# Designing a nanobody against a TfoX C-terminal domain

The target is a bacterial protein containing a TfoX C-terminal domain, and the sequence here may be just one domain of it.

Target sequence: MKQNRKLIELRNIGKKIAVRLNEVGIFSENELRVIGPAEAHRMIKKKYANEVLPVCYYLYSFEGALKDKHWNEIDENRKRELRNQIS

Starting nanobody (VHH): QVQLQESGGGLVQAGGSLRLSCAASGSSGLIFGTGWYRQAPGKQRELLASINLFGNTQYADSVKDRFTISRDNAKNTVYLQINSLKPEDTAVYYCNSLVLLSSRRVQDYWGQGTQVTVSS

Co-folded model of the target and the binder:
Amino acid sequence: MKQNRKLIELRNIGKKIAVRLNEVGIFSENELRVIGPAEAHRMIKKKYANEVLPVCYYLYSFEGALKDKHWNEIDENRKRELRNQIS
Amino acid sequence: QVQLQESGGGLVQAGGSLRLSCAASGSSGLIFGTGWYRQAPGKQRELLASINLFGNTQYADSVKDRFTISRDNAKNTVYLQINSLKPEDTAVYYCNSLVLLSSRRVQDYWGQGTQVTVSS
């Protein structure tokens, strides 16, 4: 069982994205896991409604962070499922 | 739905302190996190501090040595202790709570704000 990591220690999560996750109450891996990738993406989008949030840097990155995969390594069926959850 | 009421603002001299309160009321949902923000005239609203359901806190660098967020679950209230106040801290202070609904969606709620004015 993995220890609860800080956001910046997760794959795909840089400083900018970590700050945006913090702004919606997500500060660590366990919190991201409880909220889930799709809802985390939606919560950030609500705060940044006038920005385009590329799914590769948000939705897929959150999924990959929880699975220890680079965001572009997520299989296409799963990517489609994730996109459906935020539409 | 959740209703948030801020209180504790007012006029204070530089160097002084205030304790802001964000009392939550209303029905249903789990408050996942609460943040304190401020907005001065002509400026963008900025996040100052937050505390989540798990007790994790975060602070903006500009206030981390002077502000402290805390929670009283029995009173359903989140506090922001603001110390060593400067005229630059003058703003309307808002709380925002993120509520995790039974649908697993998160809905945010804002209070109406409380004015803090720091005189030199």

The site is mostly helical. A loop, G25–F27, lies between N22–V24 and a stretch presenting E31, V34, I35, E39, R42, M43, K46 and K47. Numbering is sequential along each chain, rather than by an antibody scheme. All structures and outcomes here are computed, with each predicted complex judged at its interface and nothing measured.

Initially, the binder's CDR1 rests F32 against target G25, E31 and I35, CDR2 gathers around F27 and E31, and CDR3 reaches V34, E39, R42 and M43. Each design is compared with the working design, the best so far. Swaps always refer to the binder.

## The CDR loops around target E31 and E39

F54→L with R105→N comes out far behind in the prediction. F54 lay against target E31 and V34, and R105 formed a salt bridge with E39. Losing that charge pair may matter, but the variant has no reliable placement and the swaps cannot be separated.

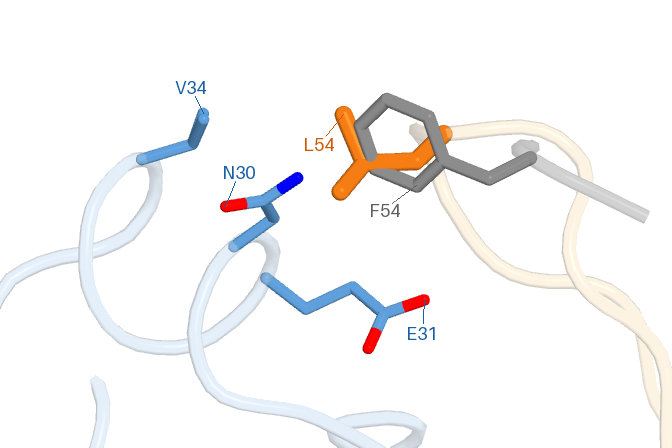
F54→L near target N30, E31 and V34, with the old side chain gray, the new one orange and target residues blue. Here and below, any dashes link polar atoms that lie close in one sampled model; the discussion ignores those that don't recur across predictions.

With N56→Q and D108→Y, predicted affinity is much lower. N56 hydrogen-bonded to target E31, while D108 only grazed K46. A longer amide or the lost negative charge could be responsible, though the model is too uncertain to show which.

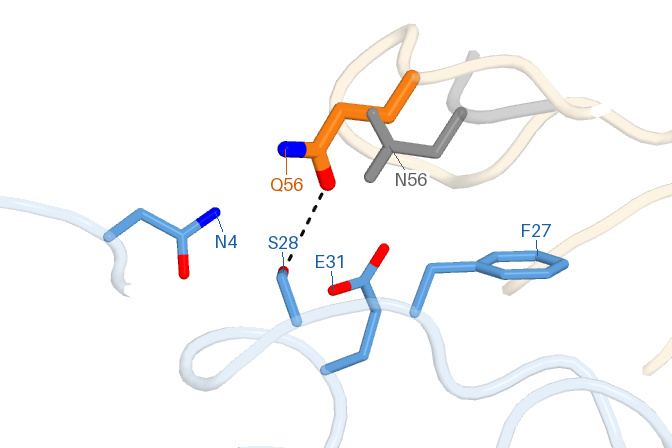
N56→Q beside target F27, S28 and E31.

F32→Y underperforms in silico. Phenylalanine sat among target G25, E31 and I35, where an added hydroxyl may lack room or a partner. No trustworthy pose emerges to check this.

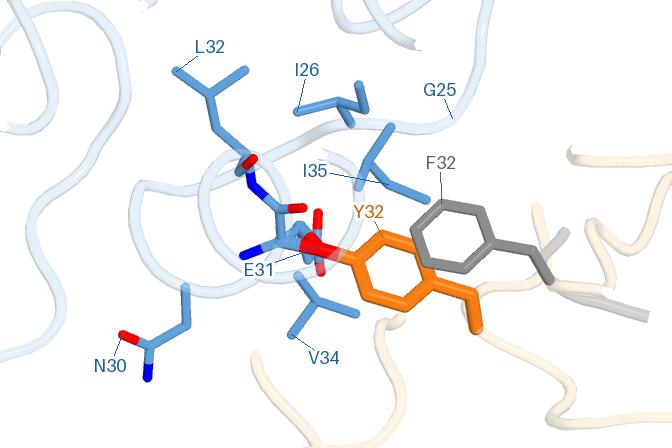
F32→Y among target G25, I26, E31, V34 and I35.

F54→S with R104→G comes out ahead in the prediction, and both enter the working design. Serine trades the ring's packing for a hydrogen bond to target E31, a natural match for a carboxylate. Glycine gives up arginine's bond to the V34 backbone and merely brushes E39. Elsewhere, binder N52 gains contact with target G25 and L100 with I35, while N56 loses its E31 bond. Neither swap can take sole credit.

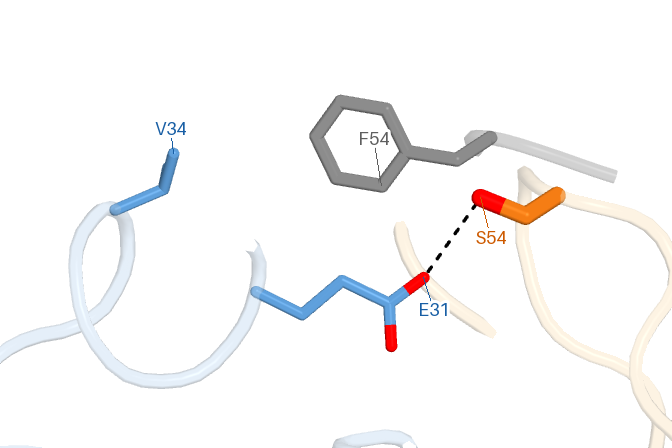
F54→S next to target E31 and V34.

R105→K plus D108→Y is far inferior by the score. In the working design, these positions form salt bridges with target E39 and K46, respectively. Lysine keeps the charge but changes the geometry, and tyrosine cannot form an ion pair. The variant's own contacts are uncertain.

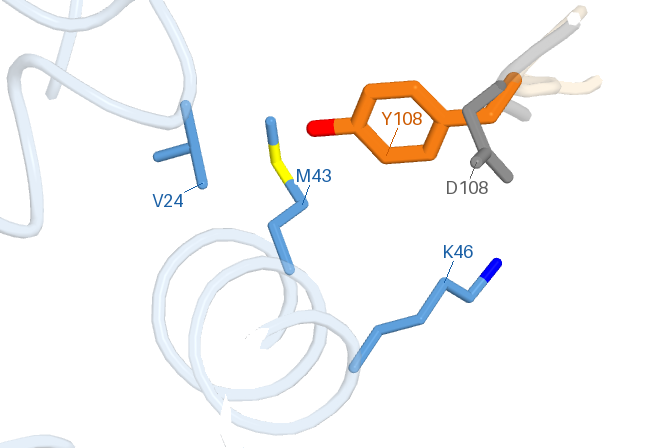
D108→Y overlaid on the earlier pose, near target V24, M43 and K46.

After F32→I and N56→Q, the modelled interaction gets weaker. F32 covered target G25, I26, E31 and I35, and N56 leaned on F27. Isoleucine may cover less than a ring, although this pair yields no dependable pose.

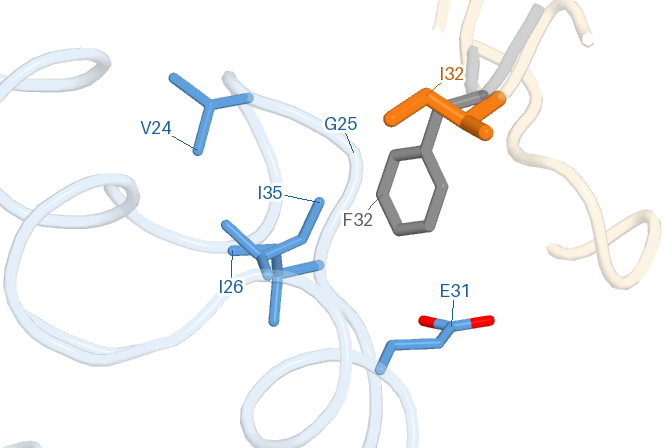
F32→I overlaid on the earlier pose, among target G25, I26, E31 and I35.

S54→R with G104→I comes out behind in the prediction. Serine bonded to target E31, and glycine hardly reached E39. Arginine might seem suited to E31, but the model cannot place this variant convincingly, so the cause stays open.

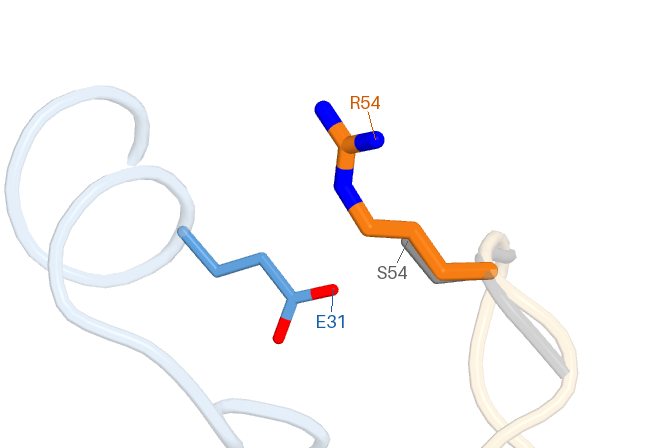
S54→R overlaid on the earlier pose, facing target E31.

## The target's V24–G25 backbone and the neighbouring helix

With F32→W, predicted affinity is much higher, and tryptophan joins the working design. It keeps contact with target G25, E31 and I35, exchanges I26 for V34, and adds hydrogen bonding to the backbone of V24 and G25. Binder V106 also gains a backbone bond to target K46. The likely advantage is that indole combines a broad nonpolar face with an NH able to reach exposed carbonyls.

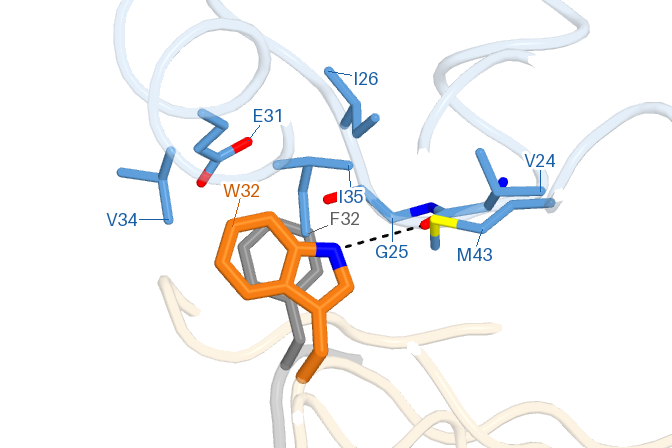
F32→W among target V24, G25, E31, V34 and I35.

S50→R is inferior by the score. Serine scarcely met target N22, whereas arginine bonds to the E23 backbone. However, binder W32 loses its bond to V24, suggesting that the new contact comes at the expense of a more useful one.

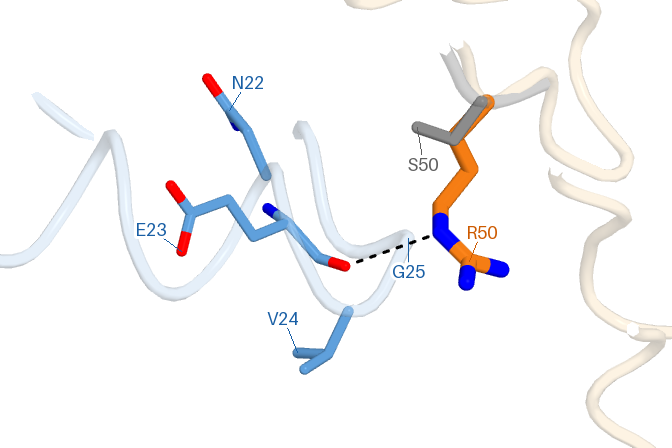
S50→R beside target N22, E23, V24 and G25.

W32→Q with N56→I underperforms in silico. The binder adopts a different pose, where glutamine keeps only target I35 from tryptophan's contacts. Position 56 leaves F27 and just skims Q85. An amide donor without the ring may be insufficient, though both swaps could contribute.

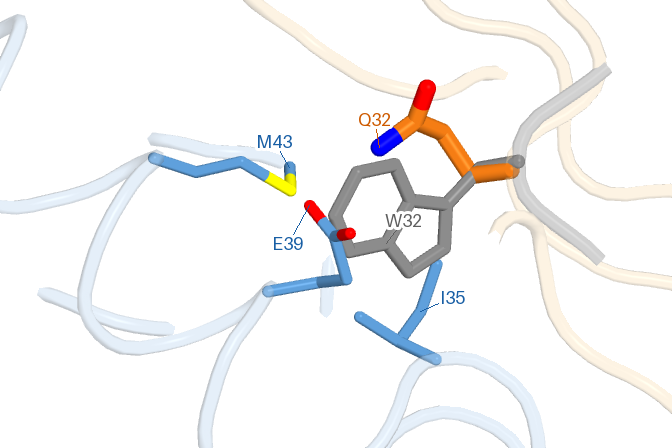
W32→Q near target I35, E39 and M43, with the old binder overlaid on the new pose.

For W32→F with N56→I, the modelled interaction gets much weaker. Phenylalanine contacts target G25, I35 and M43 but cannot make indole's backbone bonds, while isoleucine stays on F27. Despite some new contacts nearby, binder Y37 loses its bond to target K47 and N52 its bond to G25. This fits the earlier preference for tryptophan.

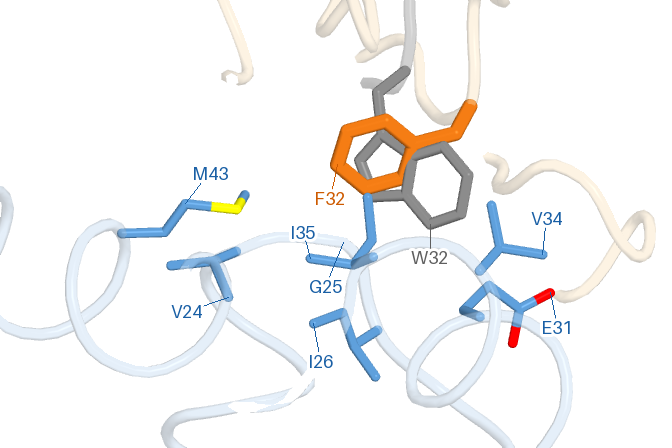
W32→F among target V24, G25, I35 and M43.

## CDR3 and CDR1 from target V24 to K47

L100→A with D108→F comes out about level in the prediction and is not carried forward. Alanine loses leucine's contact with target I35. Position 108 abandons the K46 salt bridge, and its new ring lies against E31, V34 and I35 in a different pose. A similar result can therefore conceal a different interface.

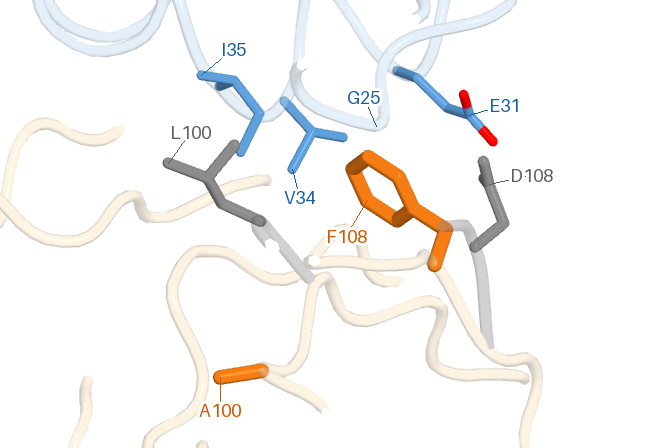
D108→F and L100→A near target E31, V34 and I35, with the old binder overlaid on the new pose.

N96→Y with G104→A is far inferior by the score. The original residues had only marginal contact with target K47 and E39, respectively, and the variant has no credible placement. The contacts do not explain the drop.

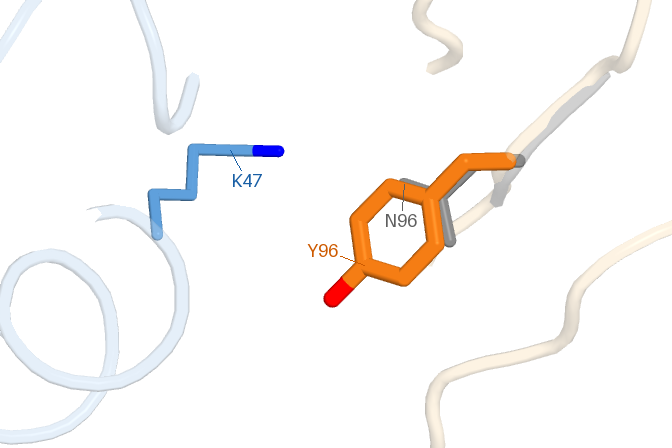
N96→Y overlaid on the earlier pose, near target K47.

G33→L with G104→K outperforms the working design in silico, and both swaps are kept. Glycine 33 had no consistent contact, whereas leucine settles against target V24 and G25. Lysine, like the glycine before it, only brushes E39. Binder L47 and Q58 lose their contacts with target E23. The added nonpolar packing is a plausible source of the gain, but it is not tested alone.

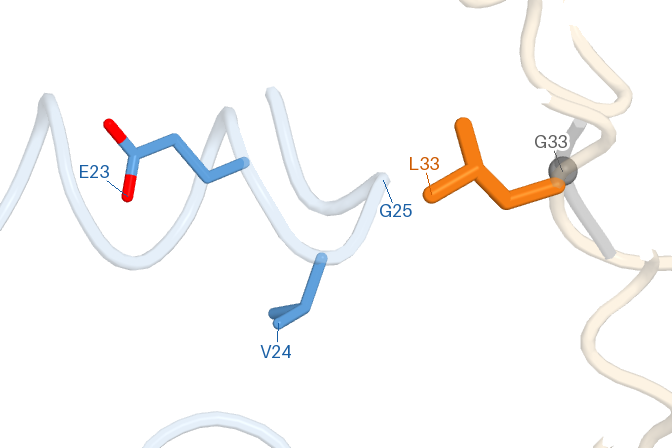
G33→L beside target E23, V24 and G25.

## The contacts at target G25, E31 and E39

With L33→F and N52→V, predicted affinity is much lower. Phenylalanine extends leucine's contacts to target E23. Valine still touches G25 and F27 but loses asparagine's bonds to the G25 backbone and E31. Binder S54 also loses E31, and N56 and Q58 shed packing. New contacts from N96 to target K47 and L98 to V24 apparently do not compensate.

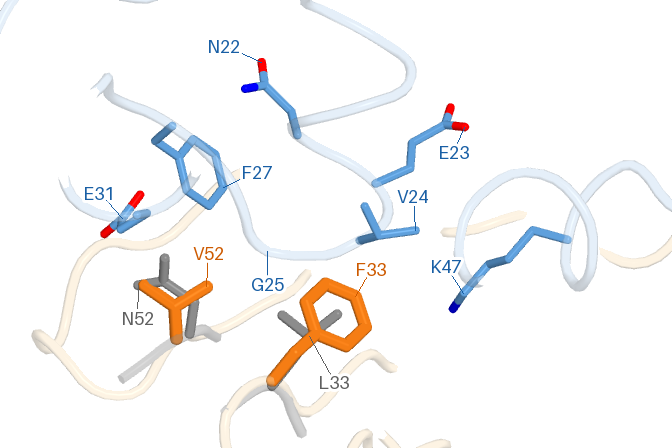
L33→F and N52→V near target E23, V24, G25, F27 and E31.

N52→D alone comes out far behind in the prediction. Aspartate has nearly the same shape and keeps target F27, but replaces a hydrogen-bond donor with a negative charge beside E31. The bonds to G25 and E31 disappear, as does binder S54's bond to E31, although Q58 gains one to the N22 backbone. Repulsion and the missing donor probably both hurt.

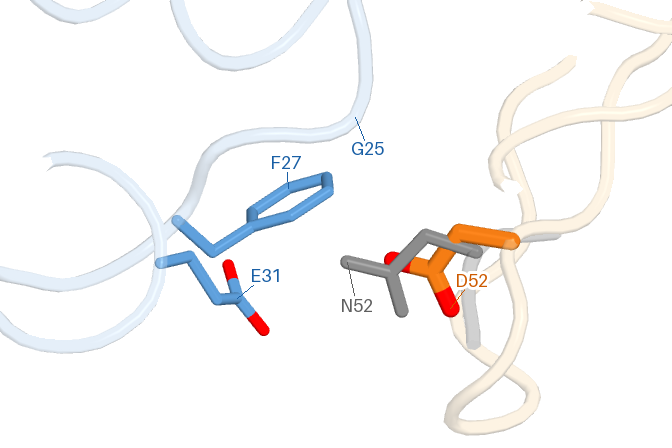
N52→D facing target G25, F27 and E31.

W32→Y makes the modelled interaction much weaker. Tyrosine retains target G25 and I35 but loses E31, V34 and the backbone bonds. It is aromatic and has a donor, so tryptophan's advantage seems to depend on the ring's shape and where its donor sits.

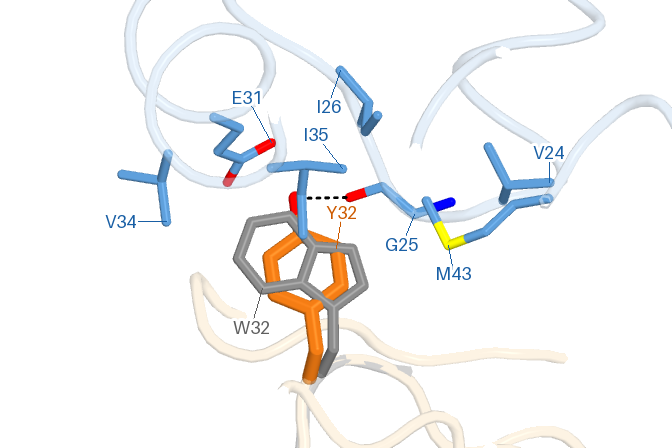
W32→Y among target V24, G25, E31, V34 and I35.

L98→R with R105→I underperforms badly in silico. Position 98 remains in light contact with target V24 and M43. Isoleucine gives up the E39 salt bridge and packing against R42, and binder Y37 loses target K47, while W32 picks up I26. Relieving the like-charge approach to R42 does not rescue this pair.

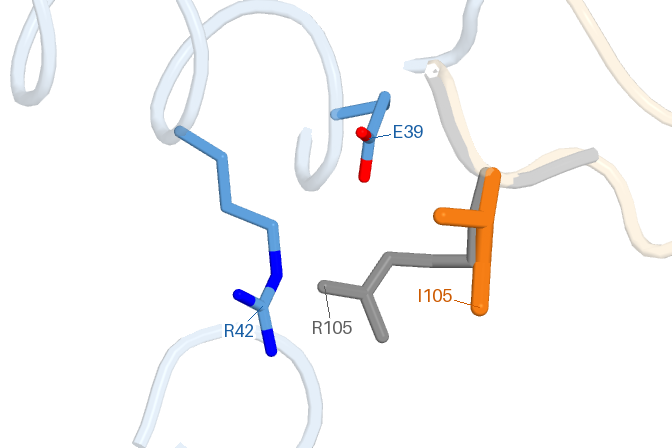
R105→I near target E39 and R42.

N52→Q is inferior by the score. Glutamine keeps asparagine's bonds to the target's G25 backbone and E31, along with its packing against G25 and F27. The contacts therefore offer no explanation, though the longer chain may cost strain or flexibility.

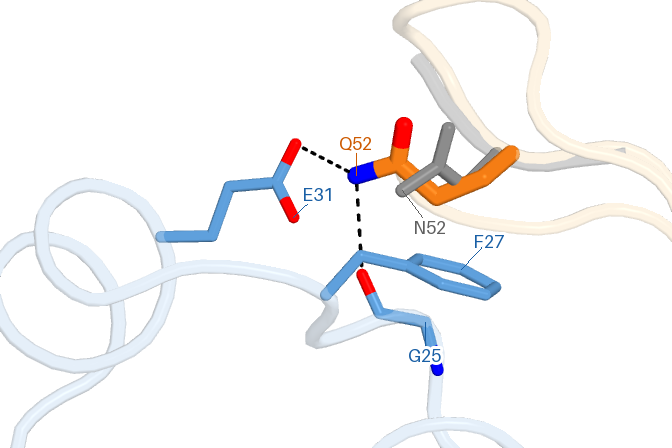
N52→Q beside target G25, F27 and E31.

## The whole interface

The best design carries F32→W, G33→L, F54→S and R104→K. It comes out far ahead of the start in the prediction, with a confidently modelled interface.

Final nanobody: QVQLQESGGGLVQAGGSLRLSCAASGSSGLIWLTGWYRQAPGKQRELLASINLSGNTQYADSVKDRFTISRDNAKNTVYLQINSLKPEDTAVYYCNSLVLLSSKRVQDYWGQGTQVTVSS

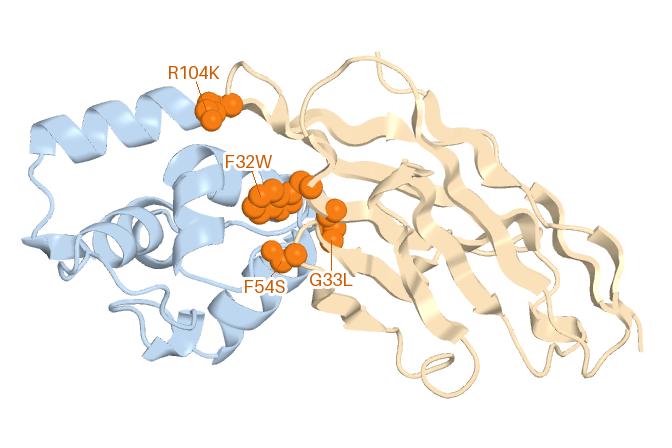
The final complex, with the target pale blue, the binder pale orange and side chains that differ from the start as orange spheres.

The predictions favor tryptophan at binder position 32, bonding to the target's V24–G25 backbone while covering V34 and I35. Beside it, leucine at 33 supplies nonpolar contact with V24 and G25. Around target E31, they favor short, neutral donors: asparagine at 52 and serine at 54. The evidence is firmest for W32 and N52, where single swaps isolate the effect.

On the helix, the favored design pairs binder R105 with target E39 and D108 with K46. Binder Y37 bonds to K47, L100 covers I35, and V106 meets E39 and M43. The salt bridges look worth preserving, although they are only ever changed alongside other residues.

The predictions argue against smaller rings at binder position 32, a negative charge or longer amide at 52, and new contacts that disturb W32's hold on the target backbone.